The starting design is an 87-residue minibinder that lays its three strands against a BolA family transcriptional regulator from the bacterial candidate phyla. All structures and binding outcomes described here come from computational prediction, with nothing measured in the laboratory.

Target sequence: MNKKELLKEMEDALSEMGIQVKYETITGDGGYCKYKDKECIILNRVLPMSARVSALKSILKDLLSKREDVFIKPVVRDSIYGDENDQNSQ

Starting design: SVEKEIEKRLKKFKKKVSEELGEDVSSNIPFGIGPKSDKKKNKKKFLVKAIKPPSKDKKTKEKLDKLLEELAKELEKEFPAEFYIFQ

Structure prediction before any mutation:
Amino acid sequence: MNKKELLKEMEDALSEMGIQVKYETITGDGGYCKYKDKECIILNRVLPMSARVSALKSILKDLLSKREDVFIKPVVRDSIYGDENDQNSQ
Amino acid sequence: SVEKEIEKRLKKFKKKVSEELGEDVSSNIPFGIGPKSDKKKNKKKFLVKAIKPPSKDKKTKEKLDKLLEELAKELEKEFPAEFYIFQ
Repeated sequence: MNKKELLKEMEDALSEMGIQVKYETITGDGGYCKYKDKECIILNRVLPMSARVSALKSILKDLLSKREDVFIKPVVRDSIYGDENDQNSQ
Repeated sequence: SVEKEIEKRLKKFKKKVSEELGEDVSSNIPFGIGPKSDKKKNKKKFLVKAIKPPSKDKKTKEKLDKLLEELAKELEKEFPAEFYIFQ
């Protein structure tokens, strides 16, 4: 799965969880935040694709570690965790 | 300007936090103001962000959460702004 496809799949998975990803002009990279008691993710709009992917991977891993009954597609789950396993296998 | 008025309110808020919870708490709450990315061109909006510091204890966390929630309501009522709390 290429980075553009993975980014969209992660955005879609977060949207299914009720968490919107928005790209805004902010200081710093952004992250997980709250707006009117609703969860969302604000990322700096100037972030390159690889940084967006890395940020959403990190946030999703954290959310999945704390939440039960969250479905993500197996191919997306493998992409989120698979790079770490591949690196660690050597 | 609206941005300058928001800045004034944020300075008052930081002073209030310093008085109630201590300088170390207030100094660790960075604020940012920027233009909201907006598909509706008729209304100018601002994105106001606050970074909530990690809590030292439950009581401080609860007090800070209440103060930030009150600030958010005041800013959004008085200004064309959206207030986001990051951790």

On the binder's third strand, Ile85 makes a backbone-to-backbone hydrogen bond with target Lys34. Beside it, Tyr84 hydrogen-bonds to target Lys22 and rests on target Cys33, Tyr35, Cys40 and Ile42, while Phe86 covers target Gly30, Gly31, Cys33 and Ile42. From the first two strands, binder Lys36, Ser37, Leu47 and Lys49 engage the target stretch from Glu24 to Thr27. Each trial modifies the baseline, meaning the best design so far, and substituted residues always belong to the binder.

Trial 1 puts histidine in place of Gly34, on the first strand, and the result is far superior by the score. The glycine only grazes target Thr25, whereas the histidine ring lies against target Ile26 and Thr27. A side chain here probably fills space that glycine leaves empty beside the target loop. His34 enters the baseline.

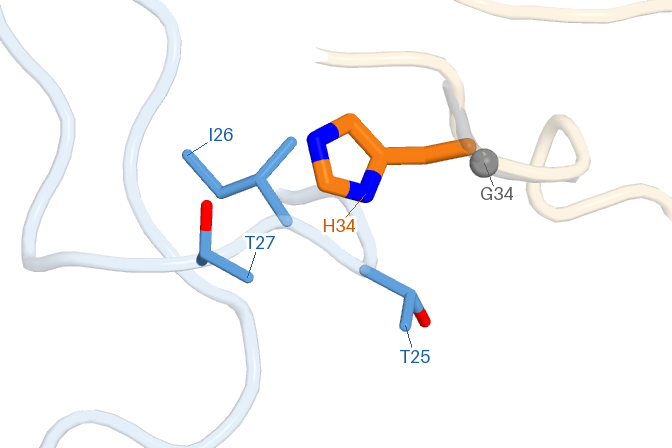
Histidine in place of Gly34 near target Thr25, Ile26 and Thr27, with the old residue in gray, the new side chain in orange and the target's residues in blue. In every panel, a dashed line is a polar contact in that particular model; a bond that most other predictions lack is treated as absent in the text.

Trial 2 combines leucine in place of Phe83, histidine in place of Tyr84 and leucine in place of Phe86. This variant is expected to be a much weaker binder, and it has no reliable docked position. Phe83 has little contact to lose, so the likelier cause is shrinking the two rings that cover the patch around target Cys33 and Ile42, though the three effects cannot be separated.

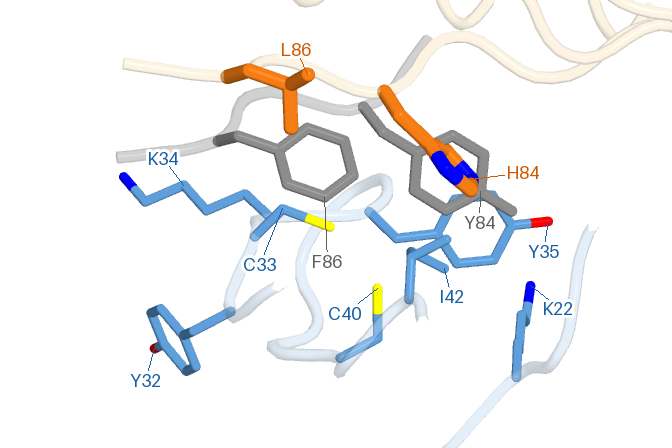
Histidine in place of Tyr84 and leucine in place of Phe86, with target Lys22, Tyr32 through Tyr35, Cys40 and Ile42.

With asparagine in place of Lys36, threonine in place of Lys49 and alanine in place of Glu76, trial 3 is far inferior by the score. Again the model cannot place the binder with confidence. The original side chains supply salt bridges to target Glu24 and target Lys36, plus hydrogen bonds to target Thr27. Shorter, uncharged replacements may be unable to sustain these polar links.

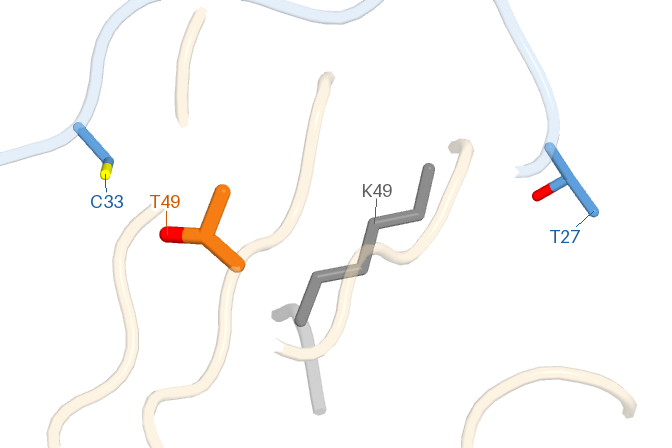
Threonine in place of Lys49, with target Thr27 and Cys33.

Trial 4 brings aspartate in place of Glu82, glutamate in place of Phe83 and lysine in place of Tyr84. Much weaker binding is expected, and no dependable arrangement of the complex emerges. Glu82 had rested on target Tyr35, and Tyr84 on a largely nonpolar patch. Lysine plausibly suits that patch poorly and would also bring a positive charge toward target Lys22.

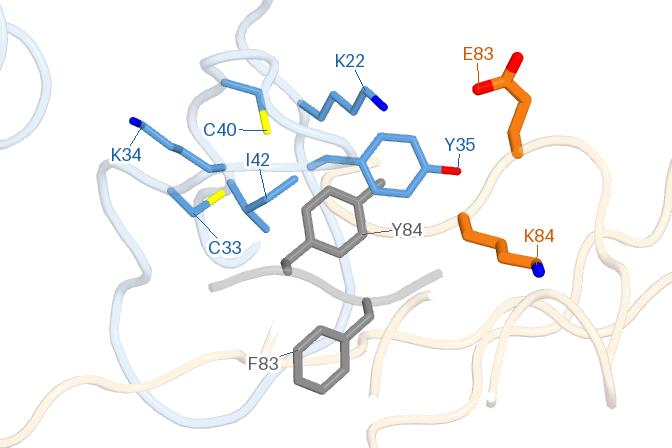
Lysine in place of Tyr84 and glutamate in place of Phe83, overlaid on the earlier design's pose, with target Lys22, Cys33, Lys34, Tyr35, Cys40 and Ile42.

In trial 5, phenylalanine in place of Gly32 makes the design far inferior by the score. The glycine, on the first strand, has no lasting contact, and the new ring only brushes target Thr27. Meanwhile binder Lys49 loses its hydrogen bond to the Thr27 side chain, suggesting that in this setting the ring disturbs a neighbor and offers little in return. The baseline still carries only the His34 substitution.

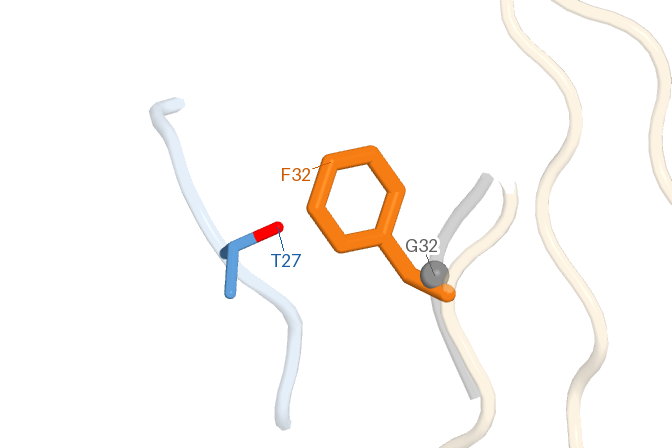
Phenylalanine in place of Gly32, with target Thr27.

Leucine in place of Ile29, in trial 6, leaves the score essentially unchanged. Neither isomer makes steady contact with the target from this loop position, and the substitution is not kept.

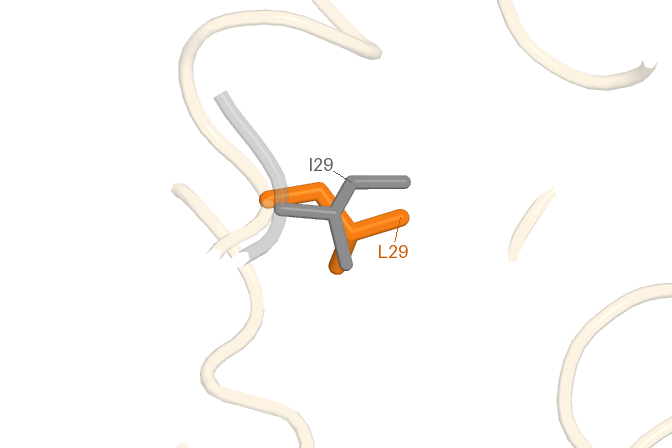
Leucine in place of Ile29, with no target residue near enough to be drawn.

Trial 7 has asparagine in place of Lys8, glycine in place of Ser26 and glutamine in place of Lys49, and it is expected to be a stronger binder. The first two are helix positions without steady target contact. On the second strand, Gln49 keeps the lysine's hydrogen bond to the backbone of target Thr27, gives up the one to its side chain, and settles against target Ile26 and Thr27.

Nearby, binder His34 now hydrogen-bonds to both the backbone and side chain of target Thr27. Binder Ser37 gains a hydrogen bond to target Glu24 as binder Lys36 loses its salt bridge there. This reorganized network may explain the gain, although no substitution is tested alone. All three are carried forward.

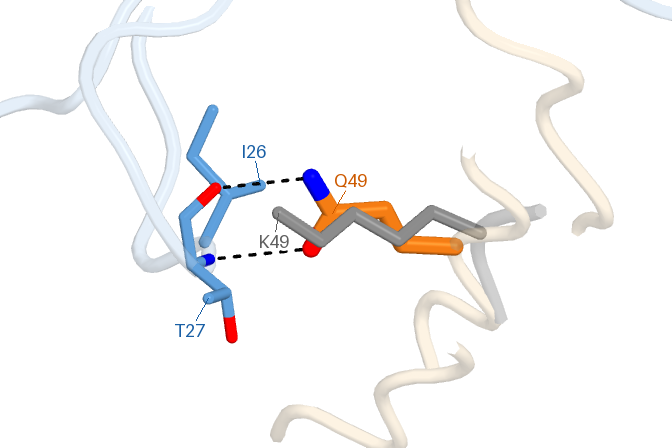
Glutamine in place of Lys49, with target Ile26 and Thr27.

Isoleucine in place of Lys36, asparagine in place of Gln49 and arginine in place of Glu82 make up trial 8, which is far inferior by the score. Asn49 preserves the glutamine's contacts, but Ile36 loses even a faint touch on target Glu24. Arg82 still lies on target Tyr35 but puts positive charge near target Lys22. Binder Ser37 also loses its hydrogen bonds to target Glu24, and binder His34 its packing on target Thr27. Repulsion and these losses apparently outweigh new contacts from binder Ile51 and Glu76.

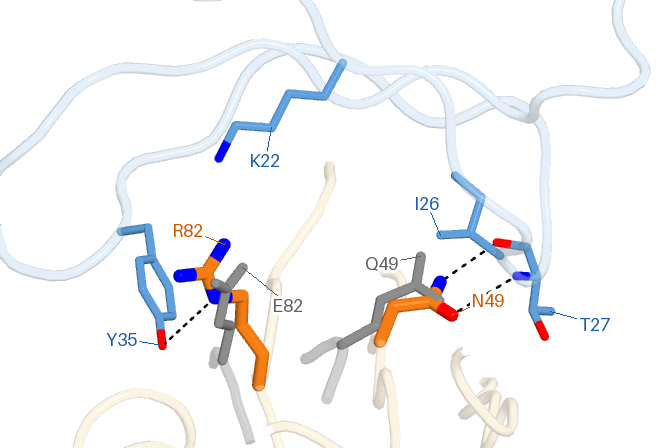
Asparagine in place of Gln49 and arginine in place of Glu82, with target Lys22, Ile26, Thr27 and Tyr35.

Trial 9 uses phenylalanine in place of Gly32, phenylalanine in place of Ser37 and arginine in place of Lys63, and proves superior by the score. Phe32 now sits properly against target Thr27. Phe37 forfeits the serine's hydrogen bonds to target Glu24, but binder Lys36 recovers its salt bridge there. Binder His34 slips off target Thr25, and helix position 63 has no steady contact before or after.

The same Phe32 was costly in trial 5, so its effect appears to depend on context, perhaps on having glutamine rather than lysine at position 49. All three substitutions join the baseline, with the credit undivided.

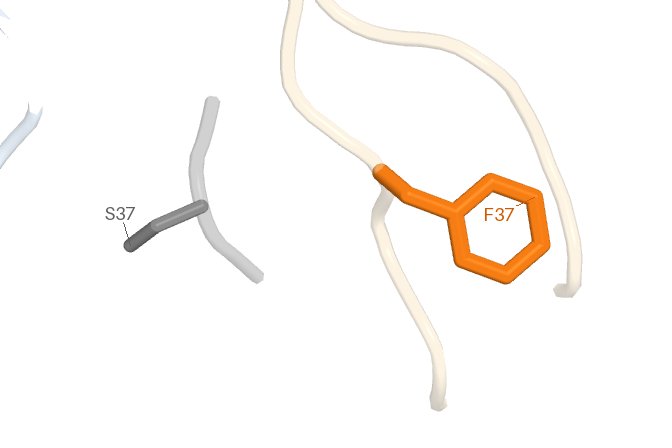
Phenylalanine in place of Ser37, with the old binder overlaid on the new pose and no target residue near enough to be drawn.

Trial 10, with valine in place of Phe32, aspartate in place of Glu82 and alanine in place of Phe86, is expected to bind far more weakly. Its placement on the target is uncertain. All three side chains shrink, at positions that had contacted target Thr27, Tyr35 and the surface from Gly30 to Ile42 around Cys33, respectively. Losing the broad coverage of Phe86 is a likely contributor.

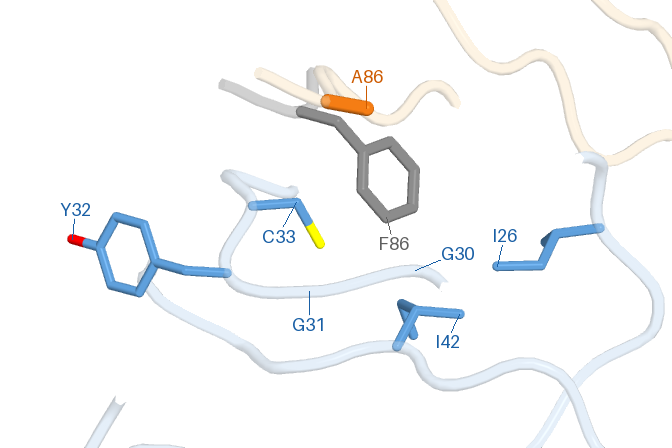
Alanine in place of Phe86, overlaid on the earlier design's pose, with target Ile26, Gly30 through Cys33 and Ile42.

For trial 11, serine in place of Glu19, glycine in place of Phe32 and phenylalanine in place of Gln49 give a design far inferior by the score. Position 19 has no steady contact either way. Gly32 leaves target Thr27 uncovered, and Phe49 lies on target Ile26 and Ile42 but cannot form the glutamine's hydrogen bond to the Thr27 backbone. Binder Leu47 also loses target Ile26. The added nonpolar contact seems a poor exchange for the hold on the loop.

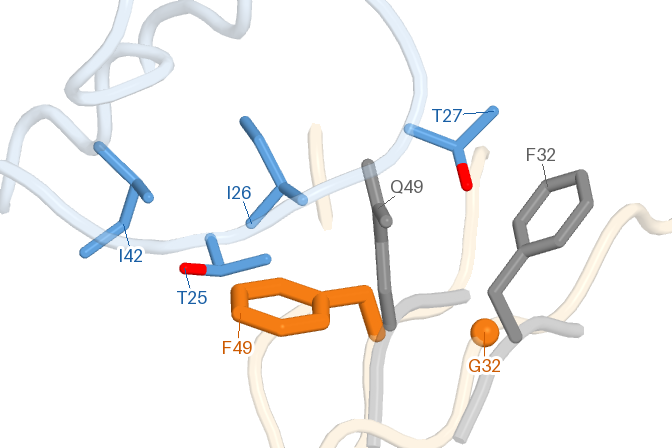
Phenylalanine in place of Gln49 and glycine in place of Phe32, with target Thr25, Ile26, Thr27 and Ile42.

Trial 12 puts aspartate in place of Glu69, on the third helix, and expected binding stays about level. Asp69 gains a salt bridge to target Lys34 but, like the glutamate, remains near the negative charge of target Asp37. The extra ion pair brings no clear benefit, and Glu69 stays.

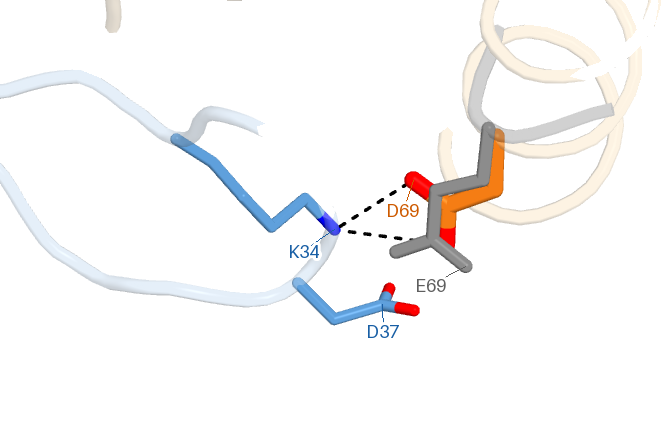
Aspartate in place of Glu69, with target Lys34 and Asp37.

Valine in place of Leu47, arginine in place of Glu76 and tyrosine in place of Phe83 come together in trial 13, and a much weaker binder is expected. Leucine lies against target Glu24 and Ile26, while the shorter valine only skims Glu24 and Thr25. Arg76 leaves target Lys36, possibly repelled by it, and Tyr83 has no lasting contact. Binder Tyr84 trades packing on target Cys40 for a hydrogen bond to target Glu24. Looser packing overall may account for the decline.

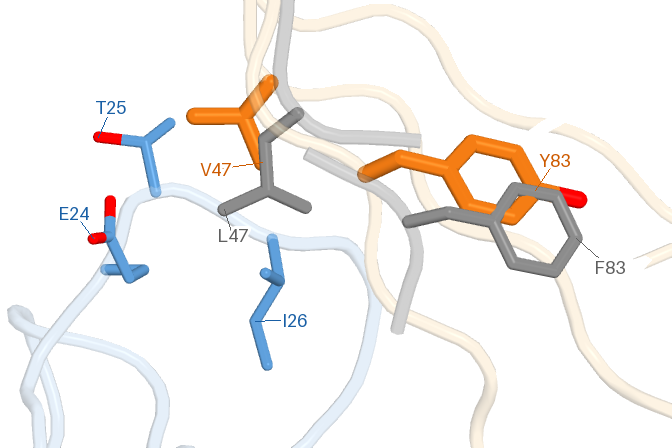
Valine in place of Leu47 and tyrosine in place of Phe83, with target Glu24, Thr25 and Ile26.

Trial 14 carries methionine in place of His34, serine in place of Lys73 and glutamine in place of Glu82. By the score it is far inferior. Met34 lies on target Thr25 and Ile26 but loses the histidine's hydrogen bonds to target Thr27, which suggests that bulk alone is insufficient here. Ser73 gives up only a marginal contact, and Gln82 adds a hydrogen bond to target Tyr35. Elsewhere, binder Tyr84 loses its bond to target Lys22, and binder Leu47 parts from target Glu24.

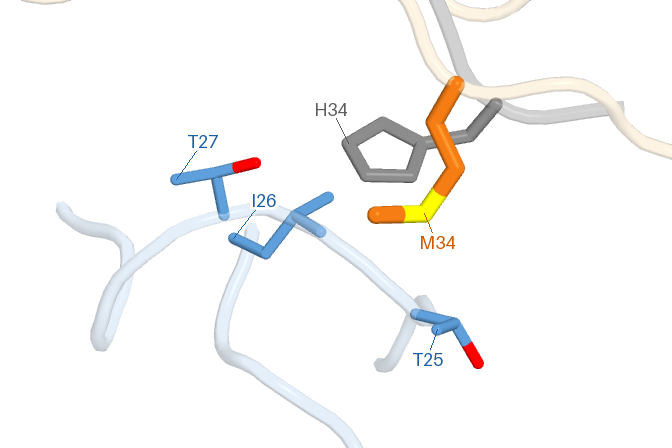
Methionine in place of His34, with target Thr25, Ile26 and Thr27.

In trial 15, tyrosine in place of Phe32, leucine in place of Tyr84 and valine in place of Phe86 are expected to weaken binding greatly. Tyr32 keeps the contact with target Thr27. Leu84, however, retains only target Cys33 and Ile42, and Val86 only target Gly30 and Cys33. Binder Leu47 loses its packing, and binder His34 a hydrogen bond to target Thr27. Hydrophobicity without the reach of the rings appears inadequate.

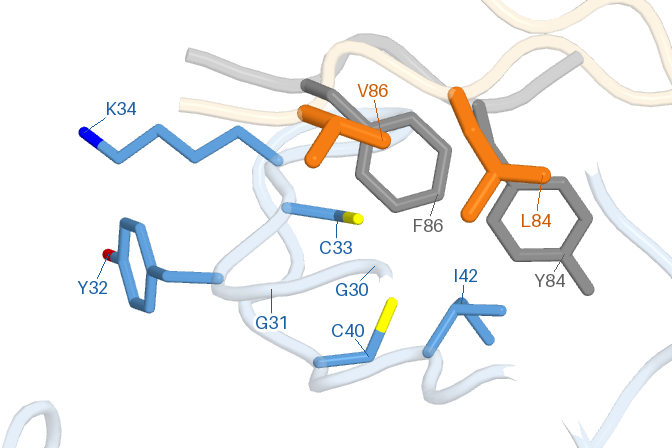
Leucine in place of Tyr84 and valine in place of Phe86, with target Gly30 through Lys34, Cys40 and Ile42.

Trial 16 sets asparagine in place of Lys41 and is neither superior nor inferior by the score. This loop position makes no steady target contact with either side chain, and the lysine is retained.

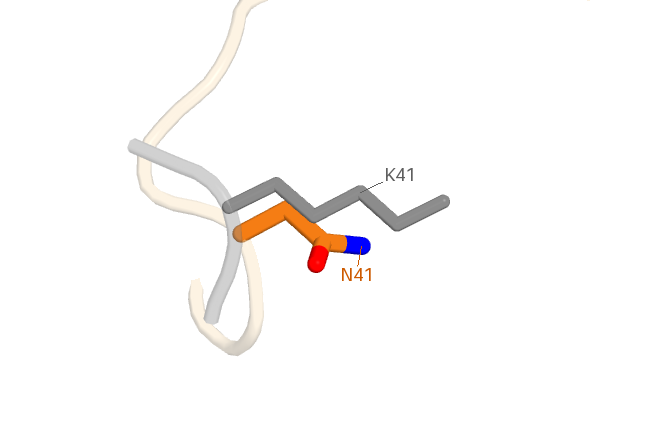
Asparagine in place of Lys41, with no target residue near enough to be drawn.

The best design overall is that of trial 9, carrying Asn8, Gly26, Phe32, His34, Phe37, Gln49 and Arg63. Its interface is modelled with confidence, and it is expected to be a far stronger binder than the starting design.

Final design: SVEKEIENRLKKFKKKVSEELGEDVGSNIPFFIHPKFDKKKNKKKFLVQAIKPPSKDKKTKERLDKLLEELAKELEKEFPAEFYIFQ

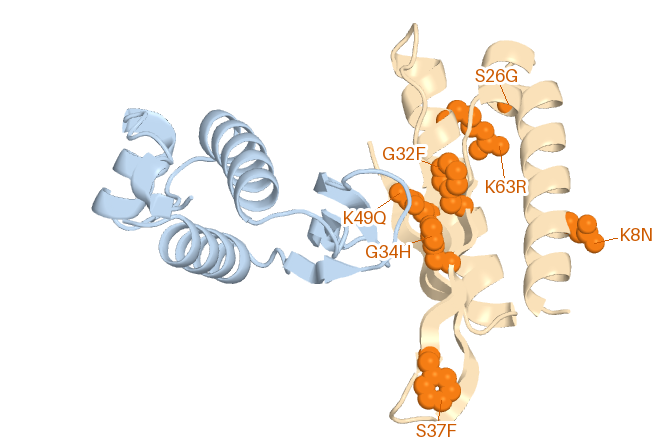
The whole final complex, with the target in pale blue, the binder in pale orange and the side chains that differ from the start as orange spheres.

The predictions favor a binder that holds two neighboring regions of this target. At the surface around target Cys33 and Ile42, they favor large aromatics, Tyr84 and Phe86, flanking the backbone pairing of binder Ile85, with the tyrosine also bonding to target Lys22. At target Ile26 and Thr27, they favor side chains that both pack and hydrogen-bond: His34, the only substitution shown to help on its own, and Gln49. Binder Leu47 and Lys36 support this region at target Glu24, and Phe32 adds cover but is harmful in one background.

The predictions disfavor smaller residues at binder positions 47, 84 and 86, side chains at 34 or 49 that abandon the hydrogen bonds to target Thr27, and positive charge at 76, 82 or 84 near the target's lysines. These cautions come from combined substitutions, so each remains an inference. The single substitutions at binder positions 29, 41 and 69 make little predicted difference.